The target is a bacterial EndoU nuclease family protein from Anoxybacillus amylolyticus, or possibly one domain of it.

Target sequence: MFPKHMGEGEIKNLIMESVEKGKIRTKHPDGTMEYVYNPNKYGISEMITVVSKDGIIRTSYPIKGSSAVTKK

Its site combines Met16, Val19 and Glu20 on a helical surface, Met33, Tyr35 and Val51 on strands, and a loop running Lys53, Asp54, Gly55, Ile56, Ile57. The binder is a nanobody, with three variable loops called CDR1 to CDR3.

Starting binder: EVQLVESGGGVVQPGGSLRLSCVASRISVSKQIMAWYRQTPGNQRDWLATIFIGGVTNYADSVKGRFTVSRDNAKNTVYLQMNSLRPEDTALYYCRDNLDDYWGQGTLVTVSS

Folding the sequences together gives this model.
Amino acid sequence: MFPKHMGEGEIKNLIMESVEKGKIRTKHPDGTMEYVYNPNKYGISEMITVVSKDGIIRTSYPIKGSSAVTKK
Amino acid sequence: EVQLVESGGGVVQPGGSLRLSCVASRISVSKQIMAWYRQTPGNQRDWLATIFIGGVTNYADSVKGRFTVSRDNAKNTVYLQMNSLRPEDTALYYCRDNLDDYWGQGTLVTVSS
């Protein structure tokens, strides 16, 4: 989950950036692709964006540097 | 406002070829995931082909080997080259910007003997 201080526009822009500048780490048999991206901003060091075969972003989430998302 | 305008549709015999064009405004096709869909009456739009940022392409099984998606960044245009056309390819063809969810108006392709 993205940090709460990020606006919807900032999140959308970051997700688009992750597909533009990231690298495909995994290609699944059904054509689903996982992009890995290191934005090094917003408290996020690494994030995943999952894109289906047809090019639709299905989900995106931080995997490193998002400790605020896991705490109350 | 973003606009996507398709053209190049028409009537063609089976086995024939057509090239569809999708001219974009207010976005750069090189910075978007651009896709082609088609629709027959009473059915949902079917995905056909996608060109990703950087030029990677994917195709639906029904058109793989017959259709090719490409783009010309200088003309801000996406193409769908359709070869070996069949009567079942008759449909309204749409261009889409999948990242920002914009659709074109469609261009009609009719394949008949």
């Amino acid at each position: 989950m993205f940090p709460k201080h990020m606006g919807e526009g900032e999140i959308k822009n970051l997700i688009m950036e992750s597909v533009e500048k990231g690298k495909i780490r995994t290609k699944h048999p059904d054509g689903t692709m996982e992009y890995v991206y290191n934005p090094n901003k917003y408290g996020i060091s690494e994030m995943i964006t999952v894109v289906s075969k047809d090019g639709i972003i299905r989900t995106s989430y931080p995997i490193k540097g998002s400790s605020a998302v896991t705490k109350k | 406002e973003v606009q996507l305008v398709e053209s190049g549709g028409g009537v063609v015999q089976p086995g024939g070829s057509l090239r569809l064009s999708c001219v974009a405004s207010r976005i750069s096709v090189s910075k978007q995931i651009m896709a082609w869909y088609r629709q027959t009456p009473g059915n949902q739009r079917d995905w056909l082909a996608t060109i990703f940022i950087g030029g990677v392409t994917n195709y639906a099984d029904s058109v793989k080997g017959r259709f090719t998606v490409s783009r010309d960044n200088a003309k801000n245009t996406v193409y769908l080259q359709m070869n070996s056309l069949r009567p079942e390819d008759t449909a309204l063809y749409y261009c889409r910007d999948n990242l920002d969810d914009y659709w074109g108006q469609g261009t009609l392709v009719t394949v008949s003997s």

Residues are numbered sequentially along each chain, not by an antibody scheme. Mutations are always in the binder, and each variant is built on and compared with the best design so far, called the reference. All structures and effects come from comparing computed models of the complex, not from measurement.

What does Phe52Trp + Asn58Asp + Tyr59Phe do in CDR2? Phe52 rests on target Met33, Val51 and Gly55, Asn58 hydrogen-bonds to the backbone of target Lys53, and Tyr59 has no regular partner.

Prediction: The variant is expected to impair binding. It cannot be placed reliably on the target, so contacts offer no explanation, and the starting design remains the reference.

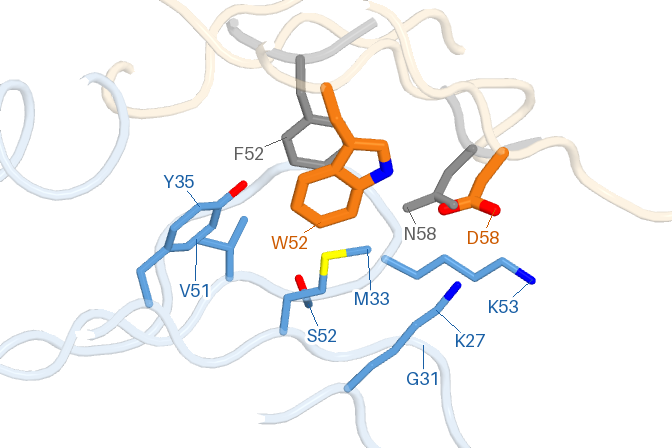
Phe52Trp + Asn58Asp near target Met33, Val51 and Lys53, with old side chains gray, new ones orange and target residues blue. In every panel, a dashed line is a polar contact in that particular model; a bond that most other predictions lack is treated as absent in the text.

What about Gln32Arg in CDR1, where the glutamine only grazes target Met16?

Prediction: Predicted affinity is higher, and this becomes the reference. Arg32 finds no lasting partner, and binder Phe52 loses touch with target Val51, so the contacts do not explain the gain.

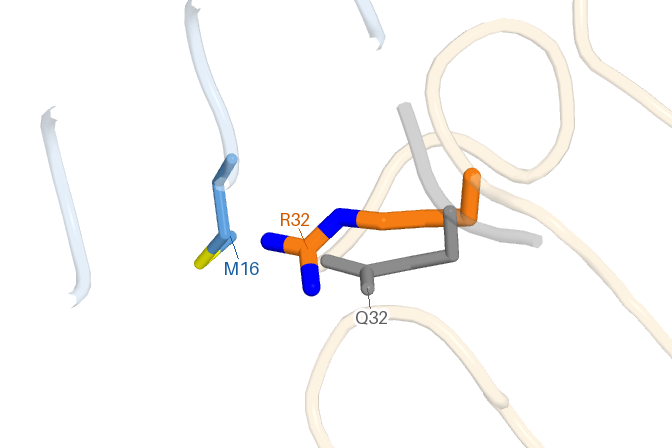
Gln32Arg beside target Met16.

How does Ala35Asn + Asn58Asp fare? Ala35 just reaches target Asp54, while Asn58 lies against target Lys53 and bonds to its backbone.

Prediction: The pair is predicted to impair binding severely, and no dependable binding geometry emerges. Aspartate lacks asparagine's hydrogen-bond donor and brings negative charge near target Asp54, which may contribute, but neither mutation is tested alone.

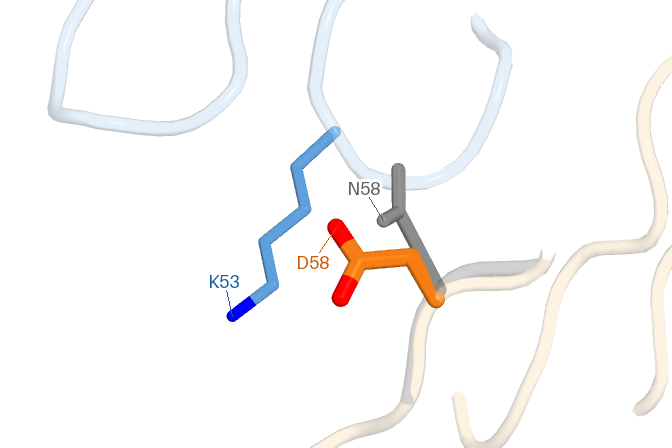
Asn58Asp beside target Lys53, with the variant overlaid on the reference pose.

What follows from Tyr59Ser + Arg96Ser + Asp100Phe? In this reference, the Tyr59 backbone hydrogen-bonds to target Lys53, Arg96 brushes target Ile56, and Asp100 forms a salt bridge with target Lys12 while touching target Met16.

Prediction: Predicted affinity is lower. Neither serine holds a contact, and Phe100 lies against target Lys12 and Met16 without pairing charges. Any of the three could be responsible.

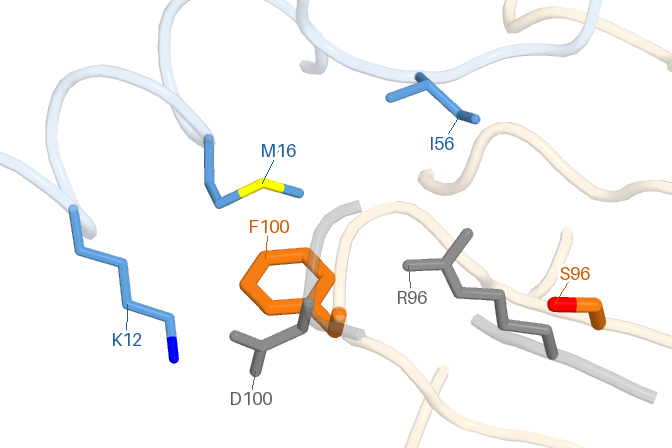
Asp100Phe + Arg96Ser with target Lys12, Met16 and Ile56.

What if the mutations are Asn58Gln + Asn98Tyr? Asn58 bonds to the target backbone at Lys53, and Asn98 in CDR3 does so at Asp54 while leaning on target Ile56.

Prediction: Predicted affinity is far lower, and the binder's placement becomes uncertain. Backbone hydrogen bonds demand precise distances, which longer side chains may be unable to meet.

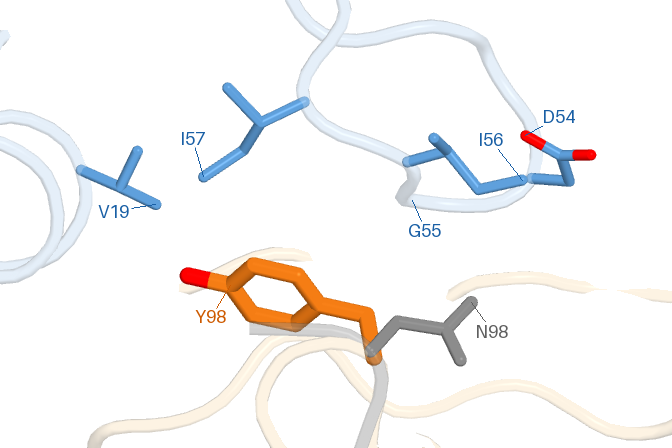
Asn98Tyr among target Val19, Asp54, Gly55, Ile56 and Ile57.

Where does Phe52Leu + Val56Ala lead? Phe52 sits against target Met33 and Gly55, and Val56 has no consistent contact.

Prediction: The pair is predicted to improve binding, and both mutations are carried forward. Leu52 keeps only target Met33, while Ala56 stays out of contact. A compact aliphatic side chain may suit this hydrophobic spot better than a ring, although the credit cannot be divided.

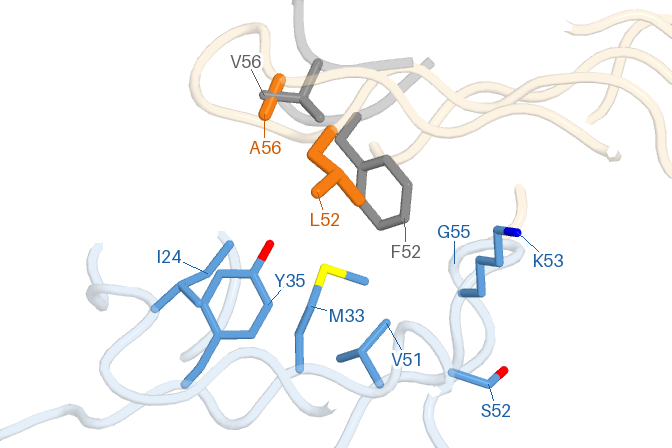
Phe52Leu + Val56Ala near target Met33, Tyr35, Val51 and Gly55.

What does Leu52Trp do by itself, replacing the leucine that touches target Met33?

Prediction: It is expected to impair binding, so Leu52 stays. Trp52 spreads over target Val19, Met33, Tyr35, Val51 and Gly55, and new contacts appear elsewhere, including a hydrogen bond from binder Tyr37 to target Asp54. However, binder Asn58 no longer nestles against target Lys53, and binder Tyr59 loses its bond there. The large ring probably shifts the binder on the loop, so more contact need not mean a better fit.

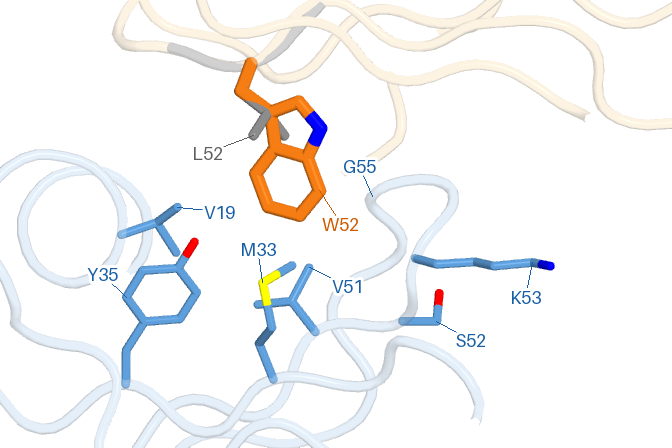
Leu52Trp near target Val19, Met33, Tyr35 and Val51, with the old binder overlaid on the new pose.

And Tyr59Ala, at a residue whose backbone hydrogen-bonds to target Lys53?

Prediction: Predicted affinity is essentially unchanged, and the reference keeps Tyr59. Ala59 only skims target Lys53, while binder Lys64 no longer sits near that like charge. Either the ring matters little, or the lost bond and the relieved repulsion offset each other.

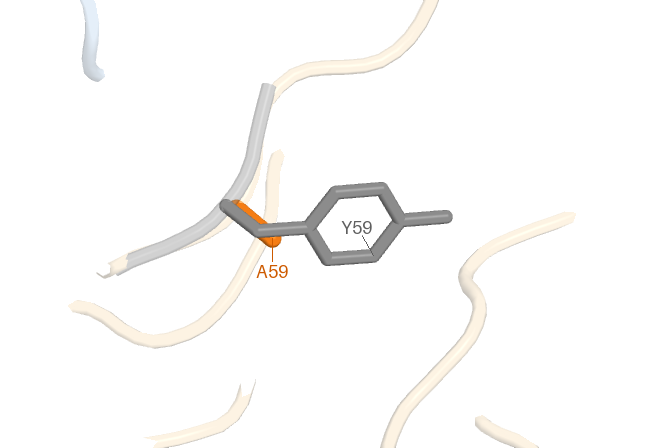
Tyr59Ala, with no target residue near enough to be drawn.

How does the site receive Leu52Trp + Ile53Phe + Tyr59Trp? Leu52 meets target Met33, Ile53 lies on target Val19 and Glu20, and Tyr59 has its backbone bond to target Lys53.

Prediction: The three are predicted to impair binding greatly. Trp52 and Phe53 cover more of the strands and helix, but Trp59 hardly reaches target Lys53, and binder Leu99 leaves target Val19 and Ile57. Added bulk in CDR2 may lever part of CDR3 away.

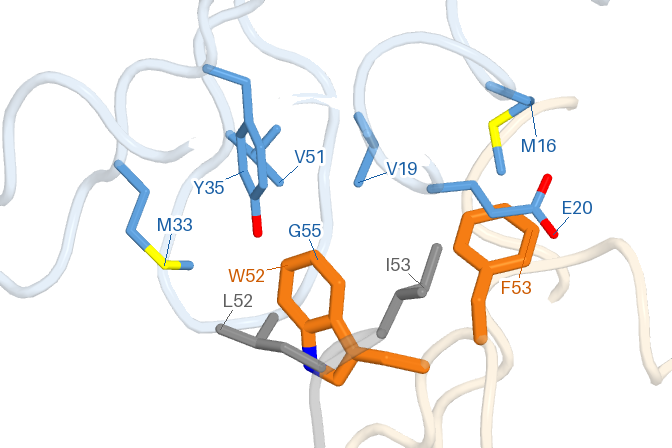
Leu52Trp + Ile53Phe with target Met16, Val19, Glu20 and Met33.

What happens with Asn98Ser alone, given that the asparagine bonds to the backbone of target Asp54 and rests on target Ile56?

Prediction: Predicted affinity is much lower. Ser98 keeps the hydrogen bond but touches target Gly55 instead of Ile56, and binder Asn58 and Tyr59 lose contacts with target Lys53. The shorter side chain may preserve its bond only by drawing the binder out of position.

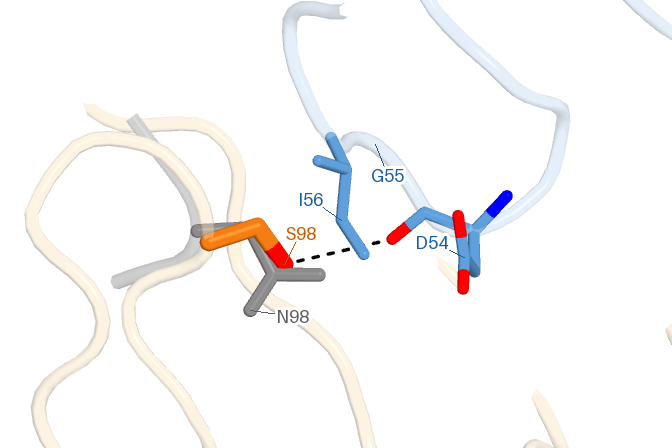
Asn98Ser beside target Asp54, Gly55 and Ile56.

What comes of Ile33Asn + Tyr59Asp + Asp100Gly? Ile33 touches target Gly55, Tyr59 bonds through its backbone to target Lys53, and Asp100 pairs with target Lys12.

Prediction: This variant is predicted to improve binding and becomes the reference. Asn33 stays against target Gly55 and adds a hydrogen bond to its backbone, Asp59 retains the backbone bond, and binder Arg32 settles on target Met16. Binder Lys64 also no longer crowds target Lys53. Together these changes plausibly outweigh the lost salt bridge and the lost contact of binder Leu99 with target Val19, though no mutation is isolated.

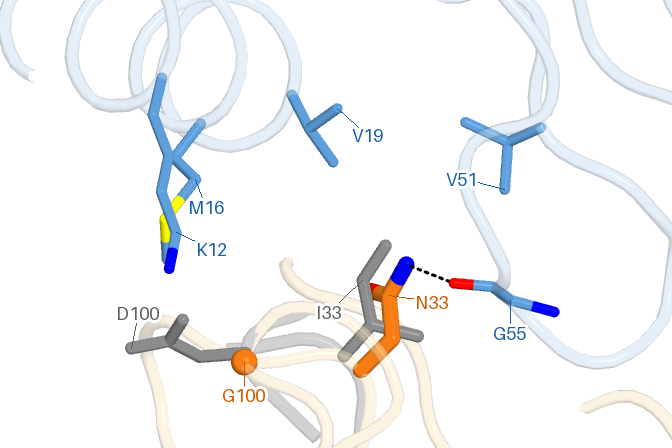
Ile33Asn + Asp100Gly with target Lys12, Met16, Val19 and Gly55.

What should we expect of Ala35Tyr + Asn58Glu + Asn98Leu? Ala35 lies at the edge of target Asp54, and the two asparagines bond to the target backbone at Lys53 and Asp54.

Prediction: Predicted affinity is far lower, with no trustworthy arrangement of the complex. Neither glutamate nor leucine can replace an amide as a hydrogen-bond donor, and the tyrosine may crowd the loop.

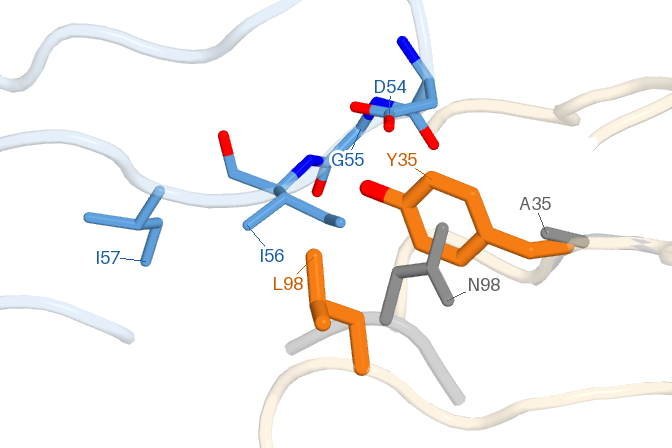
Asn98Leu + Ala35Tyr near target Asp54 to Ile57, with the variant overlaid on the reference pose.

How about Leu52Phe + Asp59Asn, where Leu52 contacts target Met33 and the Asp59 backbone bonds to target Lys53?

Prediction: The combination is expected to impair binding. Phe52 adds target Gly55, but Asn59 loses its contact and binder Asn58 stops leaning on target Lys53. This echoes Leu52Trp, although removing a negative charge near the lysine could also matter.

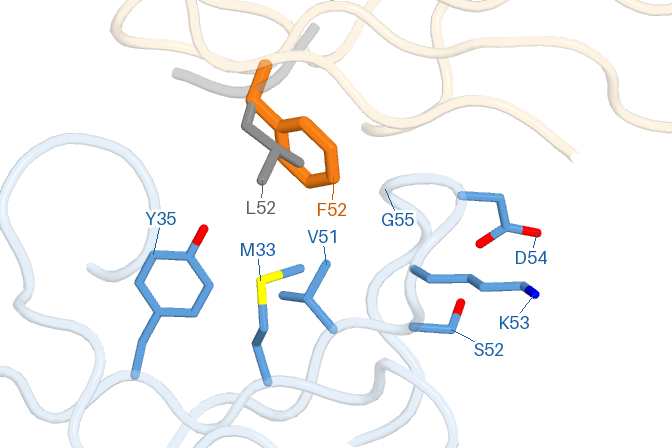
Leu52Phe among target Met33, Val51, Lys53 and Gly55.

What is the effect of Ile53Trp + Leu99Phe? Ile53 rests on target Val19 and Glu20, and Leu99 on target Ile57.

Prediction: Predicted affinity is sharply lower. Both rings keep those partners, with Trp53 adding target Met16 and Phe99 adding target Val19, but binder Lys31 no longer lies against target Glu20. The helix face may be too shallow for such bulk.

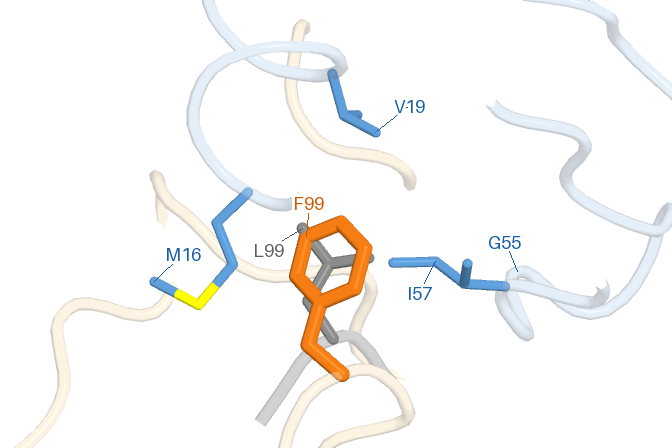
Leu99Phe with target Met16, Val19, Gly55 and Ile57.

How does Lys31Gln + Asn98Phe + Leu99Asn compare? Lys31 forms a salt bridge with target Glu20, Asn98 engages target Asp54 and Ile56, and Leu99 touches target Ile57.

Prediction: It is predicted to impair binding heavily, and the model settles on no convincing placement. A charge pair, a hydrogen-bonding amide and a hydrophobic side chain go at once, so their shares are unknown.

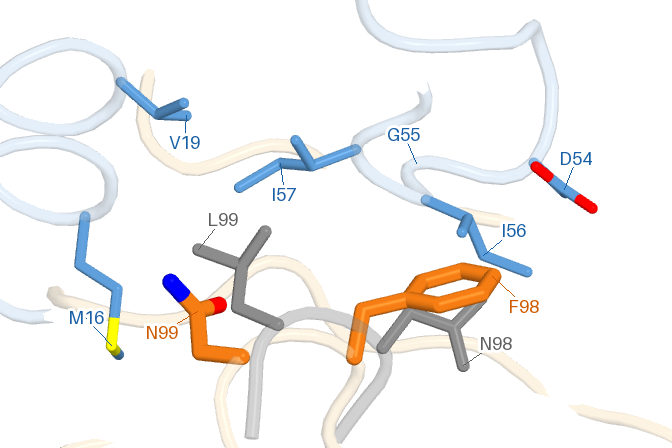
Asn98Phe + Leu99Asn near target Asp54, Ile56 and Ile57, with the variant overlaid on the reference pose.

What does Ile53Met + Asn98Ser bring? Ile53 contacts target Val19 and Glu20, while Asn98 holds the backbone of target Asp54 and touches target Ile56.

Prediction: Predicted affinity is much lower. Met53 keeps the same partners, and Ser98 again keeps its bond while trading target Ile56 for Gly55. Binder Tyr37 gains a bond to target Asp54, but binder Asn58 and Asp59 lose contacts with target Lys53. Given its effect alone, the serine is the likely cause.

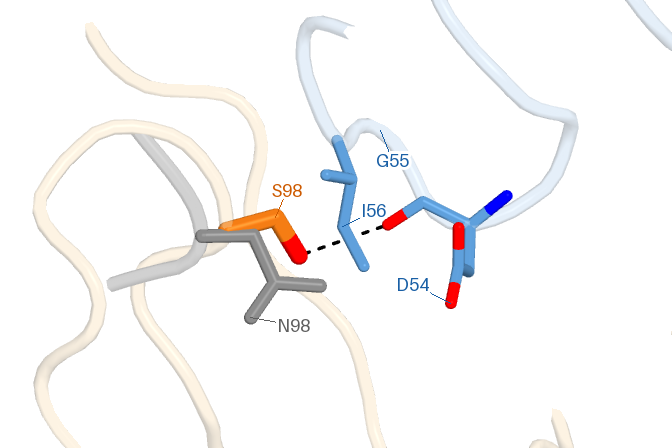
Asn98Ser next to target Asp54, Gly55 and Ile56.

What about Arg32Ser + Leu52Phe + Asn98Gly? Arg32 lies on target Met16, Leu52 on target Met33, and Asn98 spans target Asp54 and Ile56.

Prediction: This set is predicted to impair binding strongly. Ser32 has no stable partner, Phe52 adds target Gly55, and Gly98 scarcely meets the loop. Binder Tyr37 and Arg96 gain loop contacts, yet the hold on target Lys53 loosens again. The pattern resembles Asn98Ser, suggesting that the missing amide contributes.

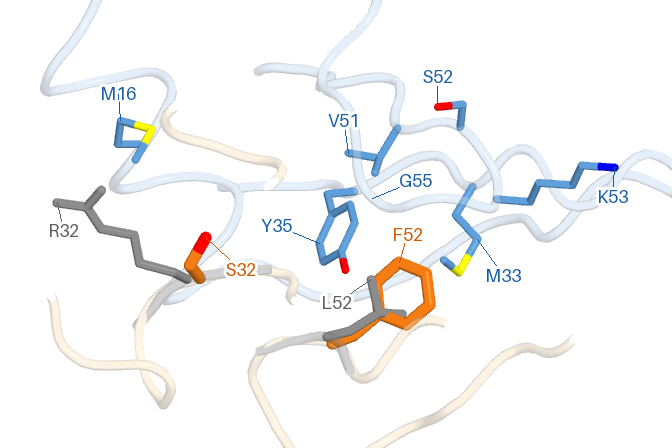
Leu52Phe + Arg32Ser with target Met16, Met33, Lys53 and Gly55.

What does Arg96Val change, when the arginine only brushes target Ile56?

Prediction: Predicted affinity is lower. Val96 makes no lasting contact, and so small a difference explains little. Arginine may help shape CDR3.

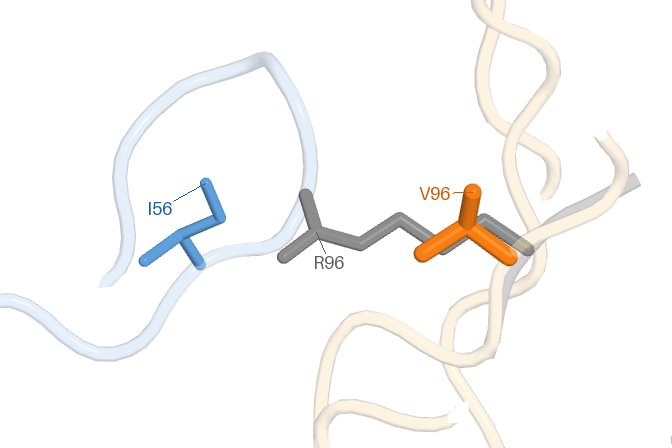
Arg96Val near target Ile56.

And Thr50Gln, where the threonine sits against target Asp54 and hydrogen-bonds to its backbone?

Prediction: The mutation is expected to impair binding severely, leaving no reliable bound position. Glutamine can also form hydrogen bonds, but it is probably too long for this close approach.

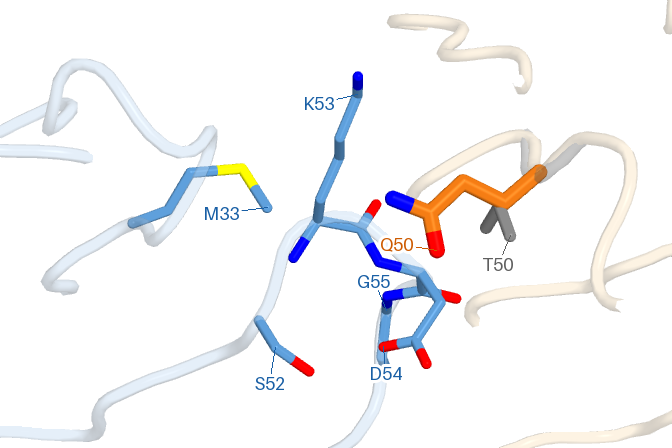
Thr50Gln near target Lys53, Asp54 and Gly55, with the variant overlaid on the reference pose.

The best design overall carries Gln32Arg + Ile33Asn + Phe52Leu + Val56Ala + Tyr59Asp + Asp100Gly. Its predicted affinity is far higher than that of the starting binder, and its interface is modelled with moderate confidence.

Final binder: EVQLVESGGGVVQPGGSLRLSCVASRISVSKRNMAWYRQTPGNQRDWLATILIGGATNDADSVKGRFTVSRDNAKNTVYLQMNSLRPEDTALYYCRDNLGDYWGQGTLVTVSS

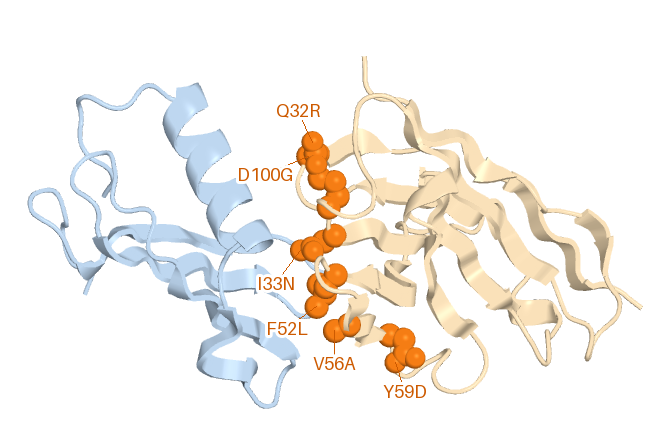
The final complex, with the target pale blue, the binder pale orange and side chains that differ from the start as orange spheres.

So what does this target want from a binder? The predictions favor short polar side chains that hydrogen-bond to its loop backbone: binder Asn58 to target Lys53, binder Thr50 and Asn98 to target Asp54, and binder Asn33 to target Gly55. The evidence is firmest for Thr50 and Asn98, where single replacements carry large predicted costs. Binder Trp47 lies against the same loop but is never varied.

Around that core, they favor medium aliphatic side chains: binder Leu52 on target Met33, binder Ile53 on target Val19 and Glu20, and binder Leu99 on target Ile57. Binder Lys31 pairs with target Glu20, and arginine is preferred at binder positions 32 and 96 for less evident reasons. The ring at binder position 59 and the salt bridge to target Lys12 appear dispensable.

The predictions argue against lengthening binder Thr50, replacing binder Asn98 or putting tryptophan at binder position 52. On the weaker evidence of combined mutations, they also disfavor replacing binder Asn58 and placing rings at binder positions 53 and 99, even when those rings touch more of the target.